The target was the FAD assembly factor SdhE from Pseudomonadota, with the sequence: MTAGNDNEQNLDNRRKKLKFRAWHRGIKEMDIILGNFADRYLESFDAADLDEFERLLQIPDQAFYAMLAHNAPIPDIVDTPLFHRILRFSEDPLGARAPVED

The starting binder was a nanobody, numbered sequentially along its chain: QVQLVESGGGLVQPGGSLRLSCAASGFSFSGGIIRVLGWFRQAPGQGLEAVAAIITRTGEAYYADSVKGRFTISRDNSKNTLYLQMNSLRAEDTAVYYCAASRTGLFSRPEDVSYWGQGTLVTVSS

The two are predicted to dock like this:
């Protein structure tokens, strides 16, 4: 394998790991929101995007859900373009699902 | 406890109209707990399909492509009731229609739904 293939494999492995983490958070609502977001978009994320997504996954589920569902204040450190993509994703009910086979 | 009760189903001819109602209790549309209200349907031998949804915070409505332009979702906050106006009905609209509520903000798969109604049958037939 060339060095380019190894880097692509590393990104793919990282995407799979983060998809798993997004689906296994602890609050069912957050599992569904973040898991579906990850399934739909992580395949297109570069390393910098994956870094930001992983950082946002550190937000405790109760706080994350409050920001999405109850208009809790968004701290500056998480007030990023990716956070707002997740917010918008969670407000587009029929278009928010990743295309997944049954 | 959240409860959803549908009514208004029945037999209708192709091209006809029907209005479904869903009486909701156990939550306020403005309370923030329920993020999406809407309708799924299940035709004979088929899986559940999302039909239409309203985001409770904004009132913005969304429709499946198969019903866009023919169905209108609406609500009456004073009666805590969700409606689905179905016009230009076709045989393929025959299904059990379920009122549904989501805490997630997603409303495309049955797994997104937190609370279900009992269902009301709509039959479109000559």

All structures and changes in binding described here were computed, not measured in the laboratory.

The first mutant carried the binder substitutions R35Q/R103H. In CDR1, R35 lay against target Y65 and A69 and hydrogen-bonded to S90 and the L68 backbone. In CDR3, R103 formed a salt bridge with target E29 and a backbone hydrogen bond to Y65. The pair was predicted to render the binder less potent than the starting design, which remained the current lead. The mutant could not be placed reliably on the target; the loss of either arginine may have been responsible.

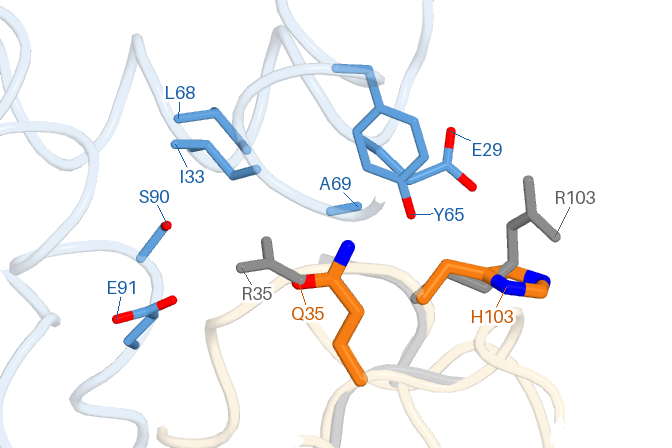
R35Q/R103H overlaid on the earlier pose, with old side chains in gray, new ones in orange and target residues, including E29, Y65 and S90, in blue. Only one of the repeated predictions is pictured each time, with dashes for its possible hydrogen bonds; the text follows the consensus of the predictions, so the two can differ.

S108G removed the side chain of a CDR3 serine that rested against target R97. Its predicted effect was to reduce binding relative to the current lead. No dependable pose emerged, but glycine may have made the loop too flexible.

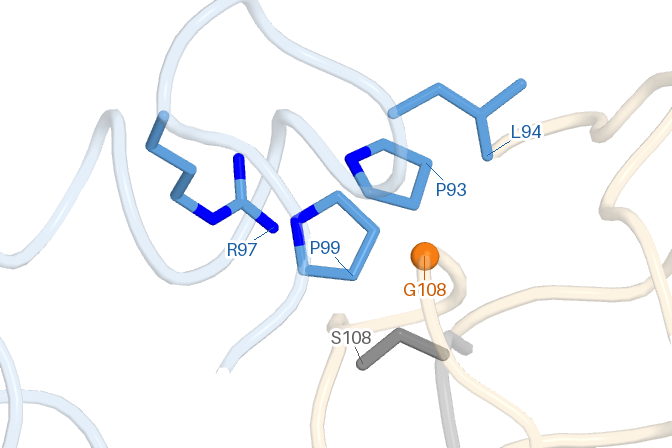
S108G with target P93, L94 and R97.

A53F enlarged a CDR2 alanine in contact with target P93. The computed direction of binding was downward. Although the new contacts were uncertain, a phenyl ring probably needed more room than was available beside the proline.

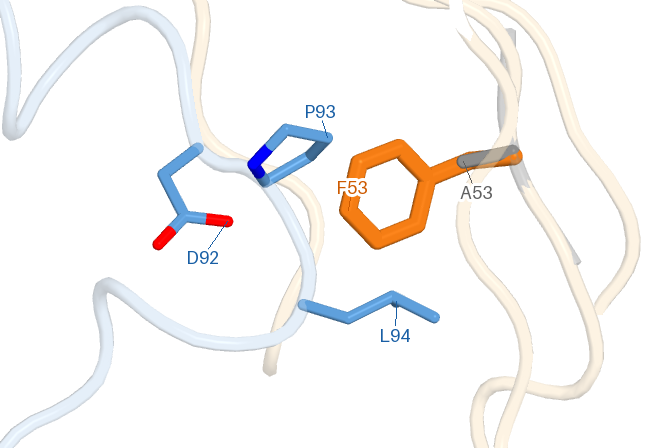
A53F overlaid on the earlier pose, near target D92, P93 and L94.

G105T/S108D altered two CDR3 residues, a glycine that grazed target S90 and P93 and the serine beside target R97. Set against the current lead, this mutant was predicted to bind more weakly. Aspartate could in principle pair with the arginine, but no reliable structure supported this, and the two substitutions could not be judged separately.

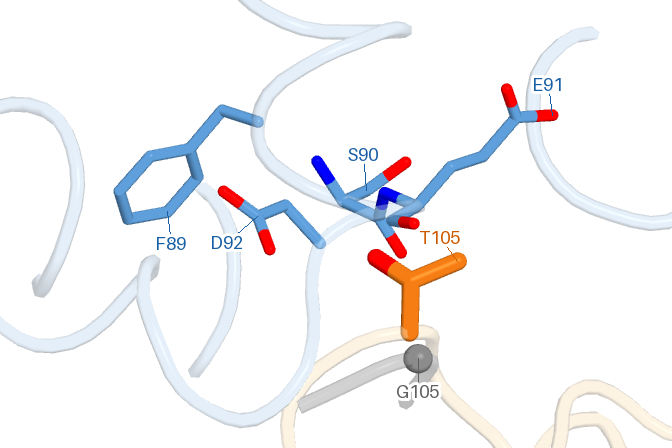
G105T overlaid on the earlier pose, near target F89 to D92.

R57E reversed the charge of a CDR2 residue that formed a salt bridge with target E91. It was expected to leave the binder less able to bind. The geometry was unresolved, though exchanging attraction for repulsion between two carboxylates offered a likely explanation.

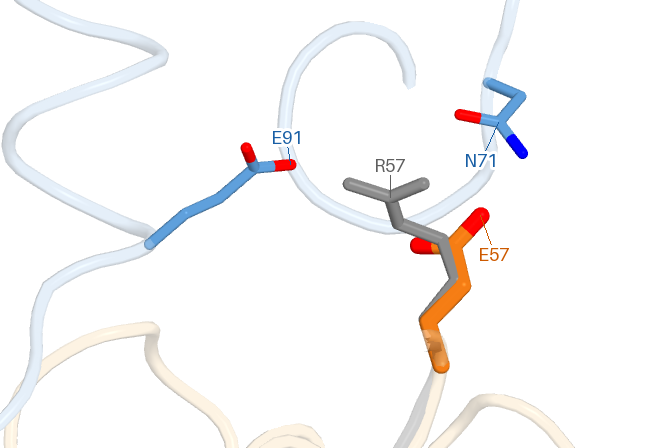
R57E overlaid on the earlier pose, near target N71 and E91.

R35W/R109E replaced the CDR1 arginine that engaged target Y65, L68, A69 and S90, together with a CDR3 arginine that only brushed target W23 and N36. In the prediction, the combination seemed to hurt binding, and it yielded no trustworthy pose. Tryptophan probably could not reproduce the hydrogen bonds of binder R35, although the charge reversal may also have mattered.

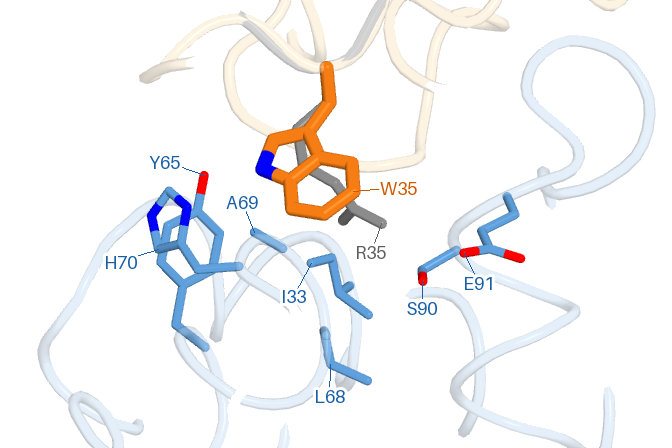
R35W overlaid on the earlier pose, near target Y65, L68, A69 and S90.

G105F placed an aromatic ring on the CDR3 glycine that lightly touched target S90 and P93. It was predicted to make the binder less potent than the current lead. The ring's contacts could not be established. Like the earlier mutant with threonine here, this one suggested that the loop needed the small size or backbone freedom of glycine.

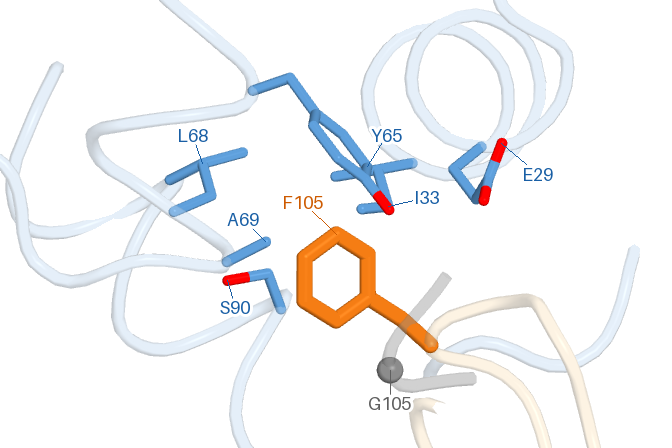
G105F with target I33, Y65, L68 and S90.

R109G removed the CDR3 side chain that skimmed target W23 and N36. Its modelled effect was to reduce binding. No clear pose resulted, and such marginal contacts did not explain the loss.

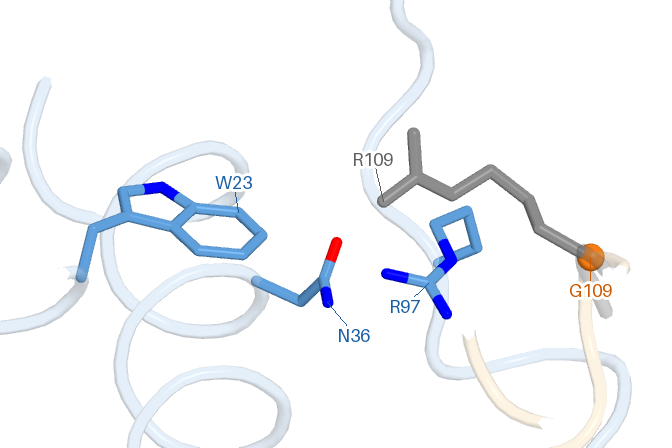
R109G overlaid on the earlier pose, near target W23, N36 and R97.

F107K changed a CDR3 phenylalanine that lay against target P93 and L94 and shared a backbone hydrogen bond with P93. Predicted binding moved downward. The lysine could not be located with confidence, but a flexible, charged side chain was presumably a poor partner for these nonpolar residues.

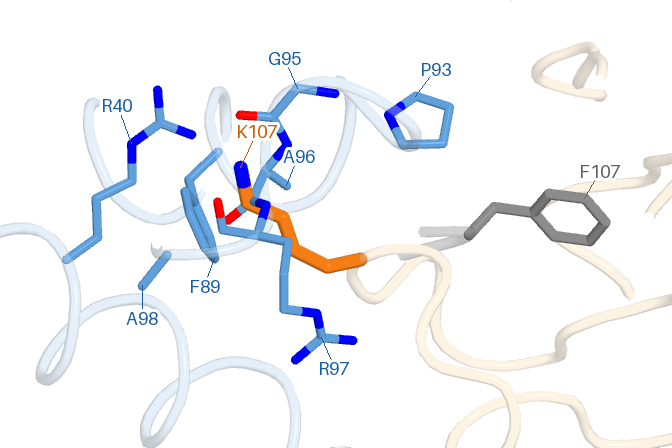
F107K overlaid on the earlier pose, near target F89, P93 and R97.

In I55S/L106Y, the original CDR2 isoleucine contacted target E91 and P93, while the CDR3 leucine sat among target I32, N36 and F89. Compared with the current lead, the mutant was modelled as the weaker binder. Its placement was uncertain; serine may have given up nonpolar contact, or tyrosine may have crowded the leucine's site.

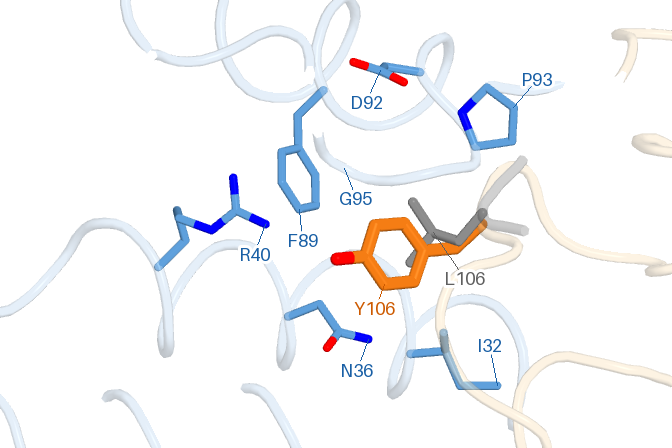
L106Y with target I32, N36 and F89.

F107W put a larger aromatic group in place of the phenylalanine beside target P93 and L94. The resulting binder was expected to be less able to engage the target, and no convincing complex was obtained. Taken with F107K, this suggested that the position depended on shape as well as nonpolar character.

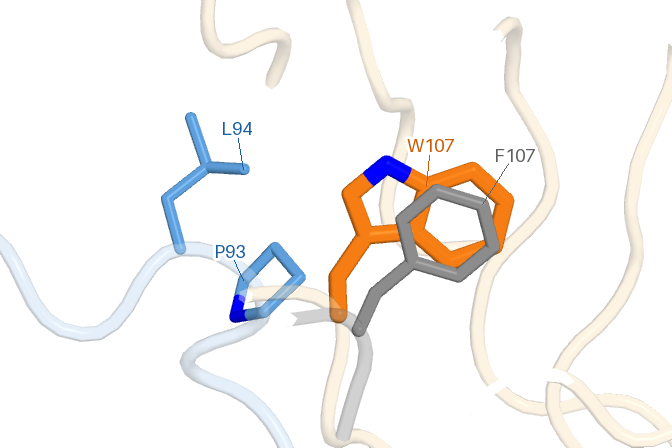
F107W with target P93 and L94.

A61T/T104R altered a CDR2 alanine with no persistent target contact and a CDR3 threonine that rested on target E29 and I32. The pair seemed to impair predicted binding, so the starting design was still the current lead. No reliable pose showed the arginine pairing with target E29. Its bulk may have been unsuitable, although A61T could not be excluded as a cause.

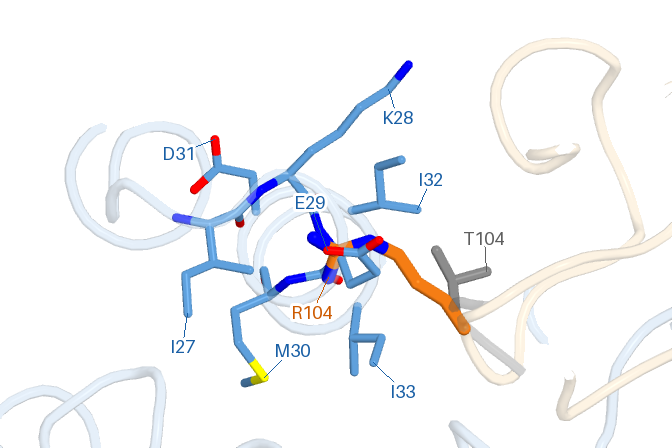
T104R overlaid on the earlier pose, near target E29, D31 and I32.

D112Y replaced a CDR3 aspartate that made only glancing contact with target I32 and N36. It was predicted to render the binder far more potent, and this mutant became the current lead. The tyrosine lay against both target residues and hydrogen-bonded to N36, while elsewhere binder R57 gained contact with target H70. Tyrosine probably suited this mixed surface of the helix because its ring could cover the isoleucine while it still offered a polar partner to the asparagine. The short, charged aspartate had little nonpolar surface to contribute.

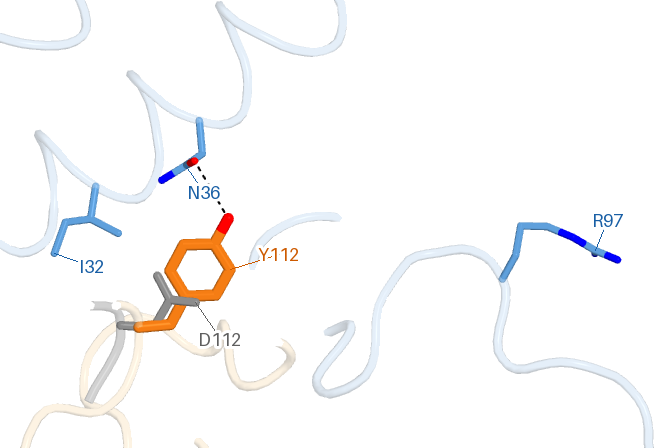
D112Y with target I32, N36 and R97.

F107L/S108I was made with D112Y retained. In that background, binder F107 contacted target P93, binder S108 contacted target L94, and both formed backbone hydrogen bonds with P93. The predicted effect of the pair was to reduce binding. Both hydrogen bonds survived and the isoleucine still touched target L94, but the leucine no longer packed against the proline. Contacts of binder R57 with target H70 and binder T104 with target I33 also disappeared, suggesting a poorer fit beyond the substituted positions.

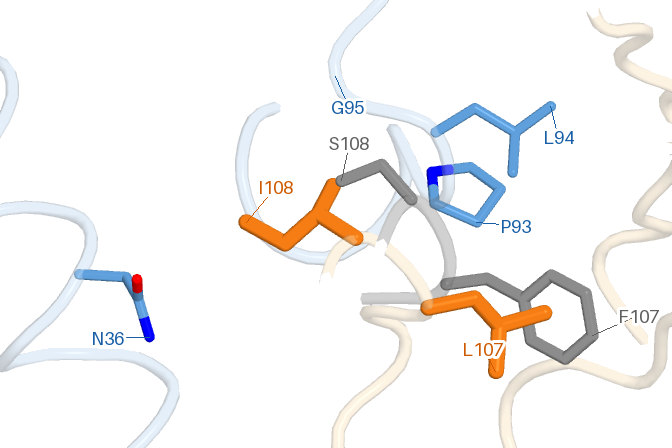
F107L/S108I with target N36, P93, L94 and G95.

R57G/Y62E changed two CDR2 residues. The arginine touched and hydrogen-bonded to target H70 and formed a salt bridge with E91, while the tyrosine lay on target P93 and L94. Mutant and current lead were predicted to bind about equally, and neither substitution was carried forward from this mutant. The glycine made no lasting contact. The glutamate kept the tyrosine's partners and added a hydrogen bond to the target L94 backbone and a salt bridge with R97, although it approached the like charge of target D92. These gains and losses may have cancelled.

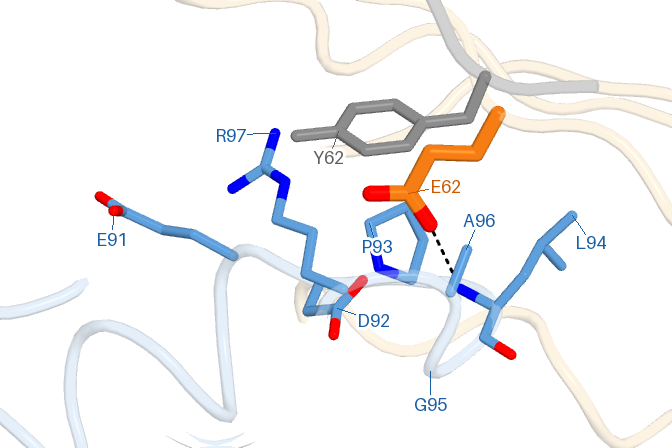
Y62E with target D92, P93, L94 and R97.

V36F enlarged a CDR1 valine that abutted target P93. It was expected to leave the binder far less able to bind than the current lead. No credible pose was found; as with A53F, the ring may have taken space that the target proline needed.

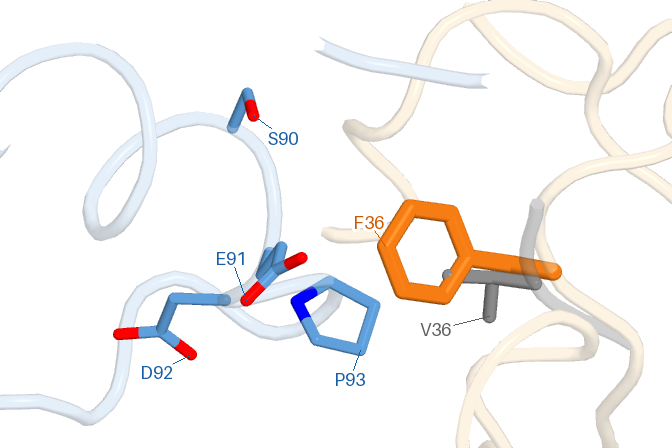
V36F with target S90 to P93.

A53E/L106F replaced the CDR2 alanine beside target P93 and the CDR3 leucine, which in the current lead contacted target F89 and S90. The pair seemed to hurt predicted binding severely and gave no settled structure. Crowding by glutamate would agree with A53F, but burial of its charge or the bulk of the new phenylalanine could also have contributed.

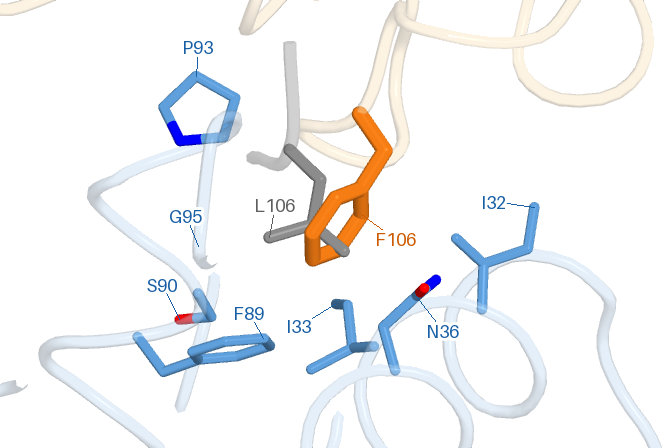
L106F with target I32, N36, F89 and S90.

S108W changed the CDR3 serine that touched target L94 and shared a backbone hydrogen bond with P93. It was predicted to make the binder far less potent. The new contacts were undetermined, but the indole may have pushed the two backbones apart. Mutants with glycine, aspartate or isoleucine here had also fared worse, the latter two with a second substitution, consistent with a preference for a small, neutral side chain.

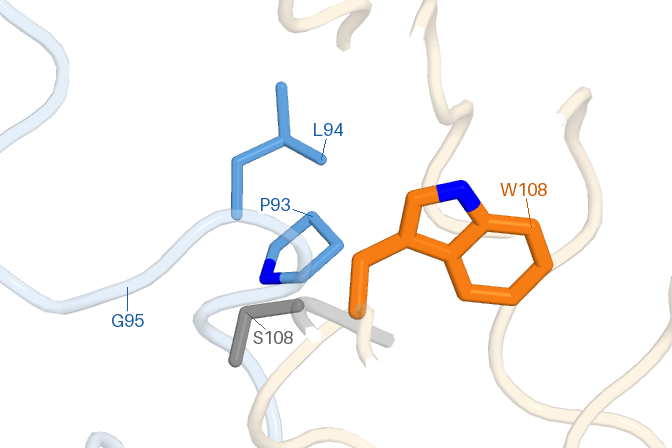
S108W overlaid on the earlier pose, near target P93, L94 and G95.

I33V/Y62E shortened a CDR1 isoleucine that grazed target Y65 and replaced the CDR2 tyrosine lying on target P93 and L94. Its predicted effect was to improve binding, and both substitutions were kept. The valine's backbone hydrogen-bonded to target Y65, while the glutamate preserved the tyrosine's contacts and formed a salt bridge with target R97. Elsewhere, the backbone of binder G31 bonded to target N71, and binder G105 and F107 gained backbone hydrogen bonds with target D92, as F107 lost its bond to P93. The new salt bridge may have paid off because binder R57 was retained this time, but neither substitution was tested alone, so neither could be given the credit.

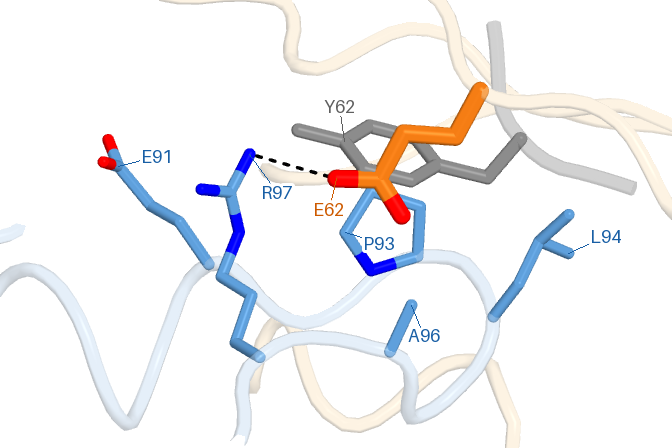
Y62E with target P93, L94 and R97.

The best design overall thus carried I33V/Y62E/D112Y. It was predicted to bind far better than the starting design, although its interface was modelled with only moderate confidence. Its sequence was: QVQLVESGGGLVQPGGSLRLSCAASGFSFSGGVIRVLGWFRQAPGQGLEAVAAIITRTGEAEYADSVKGRFTISRDNSKNTLYLQMNSLRAEDTAVYYCAASRTGLFSRPEYVSYWGQGTLVTVSS

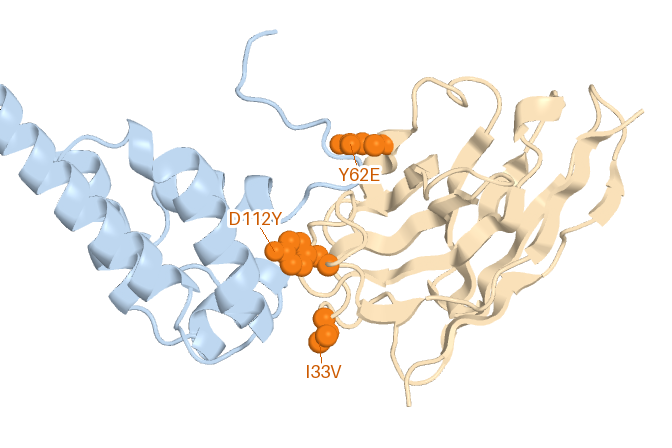
The final complex, with the target in pale blue, the binder in pale orange and the I33V/Y62E/D112Y side chains as orange spheres.

Overall, the predictions favored a binder that fitted closely around target P93, using compact nonpolar side chains at binder V36, A53 and I55 and a phenyl ring at F107. They also favored glycine at binder position 105 and serine at 108, where the CDR3 backbone paired with target D92 and P93. Along the target helix bearing I32 and N36, the preferred binder residues were T104, L106, R109 and a tyrosine at 112, whose combination of packing and hydrogen bonding accompanied the one large predicted gain.

Around this core, the predictions favored complementary charges: binder R35 and R57 facing target E91, binder R103 facing target E29, and binder E60 and E62 facing target R97. They argued against bulky rings at binder positions 36, 53, 105 and 108, a negative charge at 57, glycine at 108 or 109, and lysine or tryptophan at 107. The evidence for retaining binder R35, I55, R103, T104 and L106 was less direct, since these were only ever changed alongside another residue.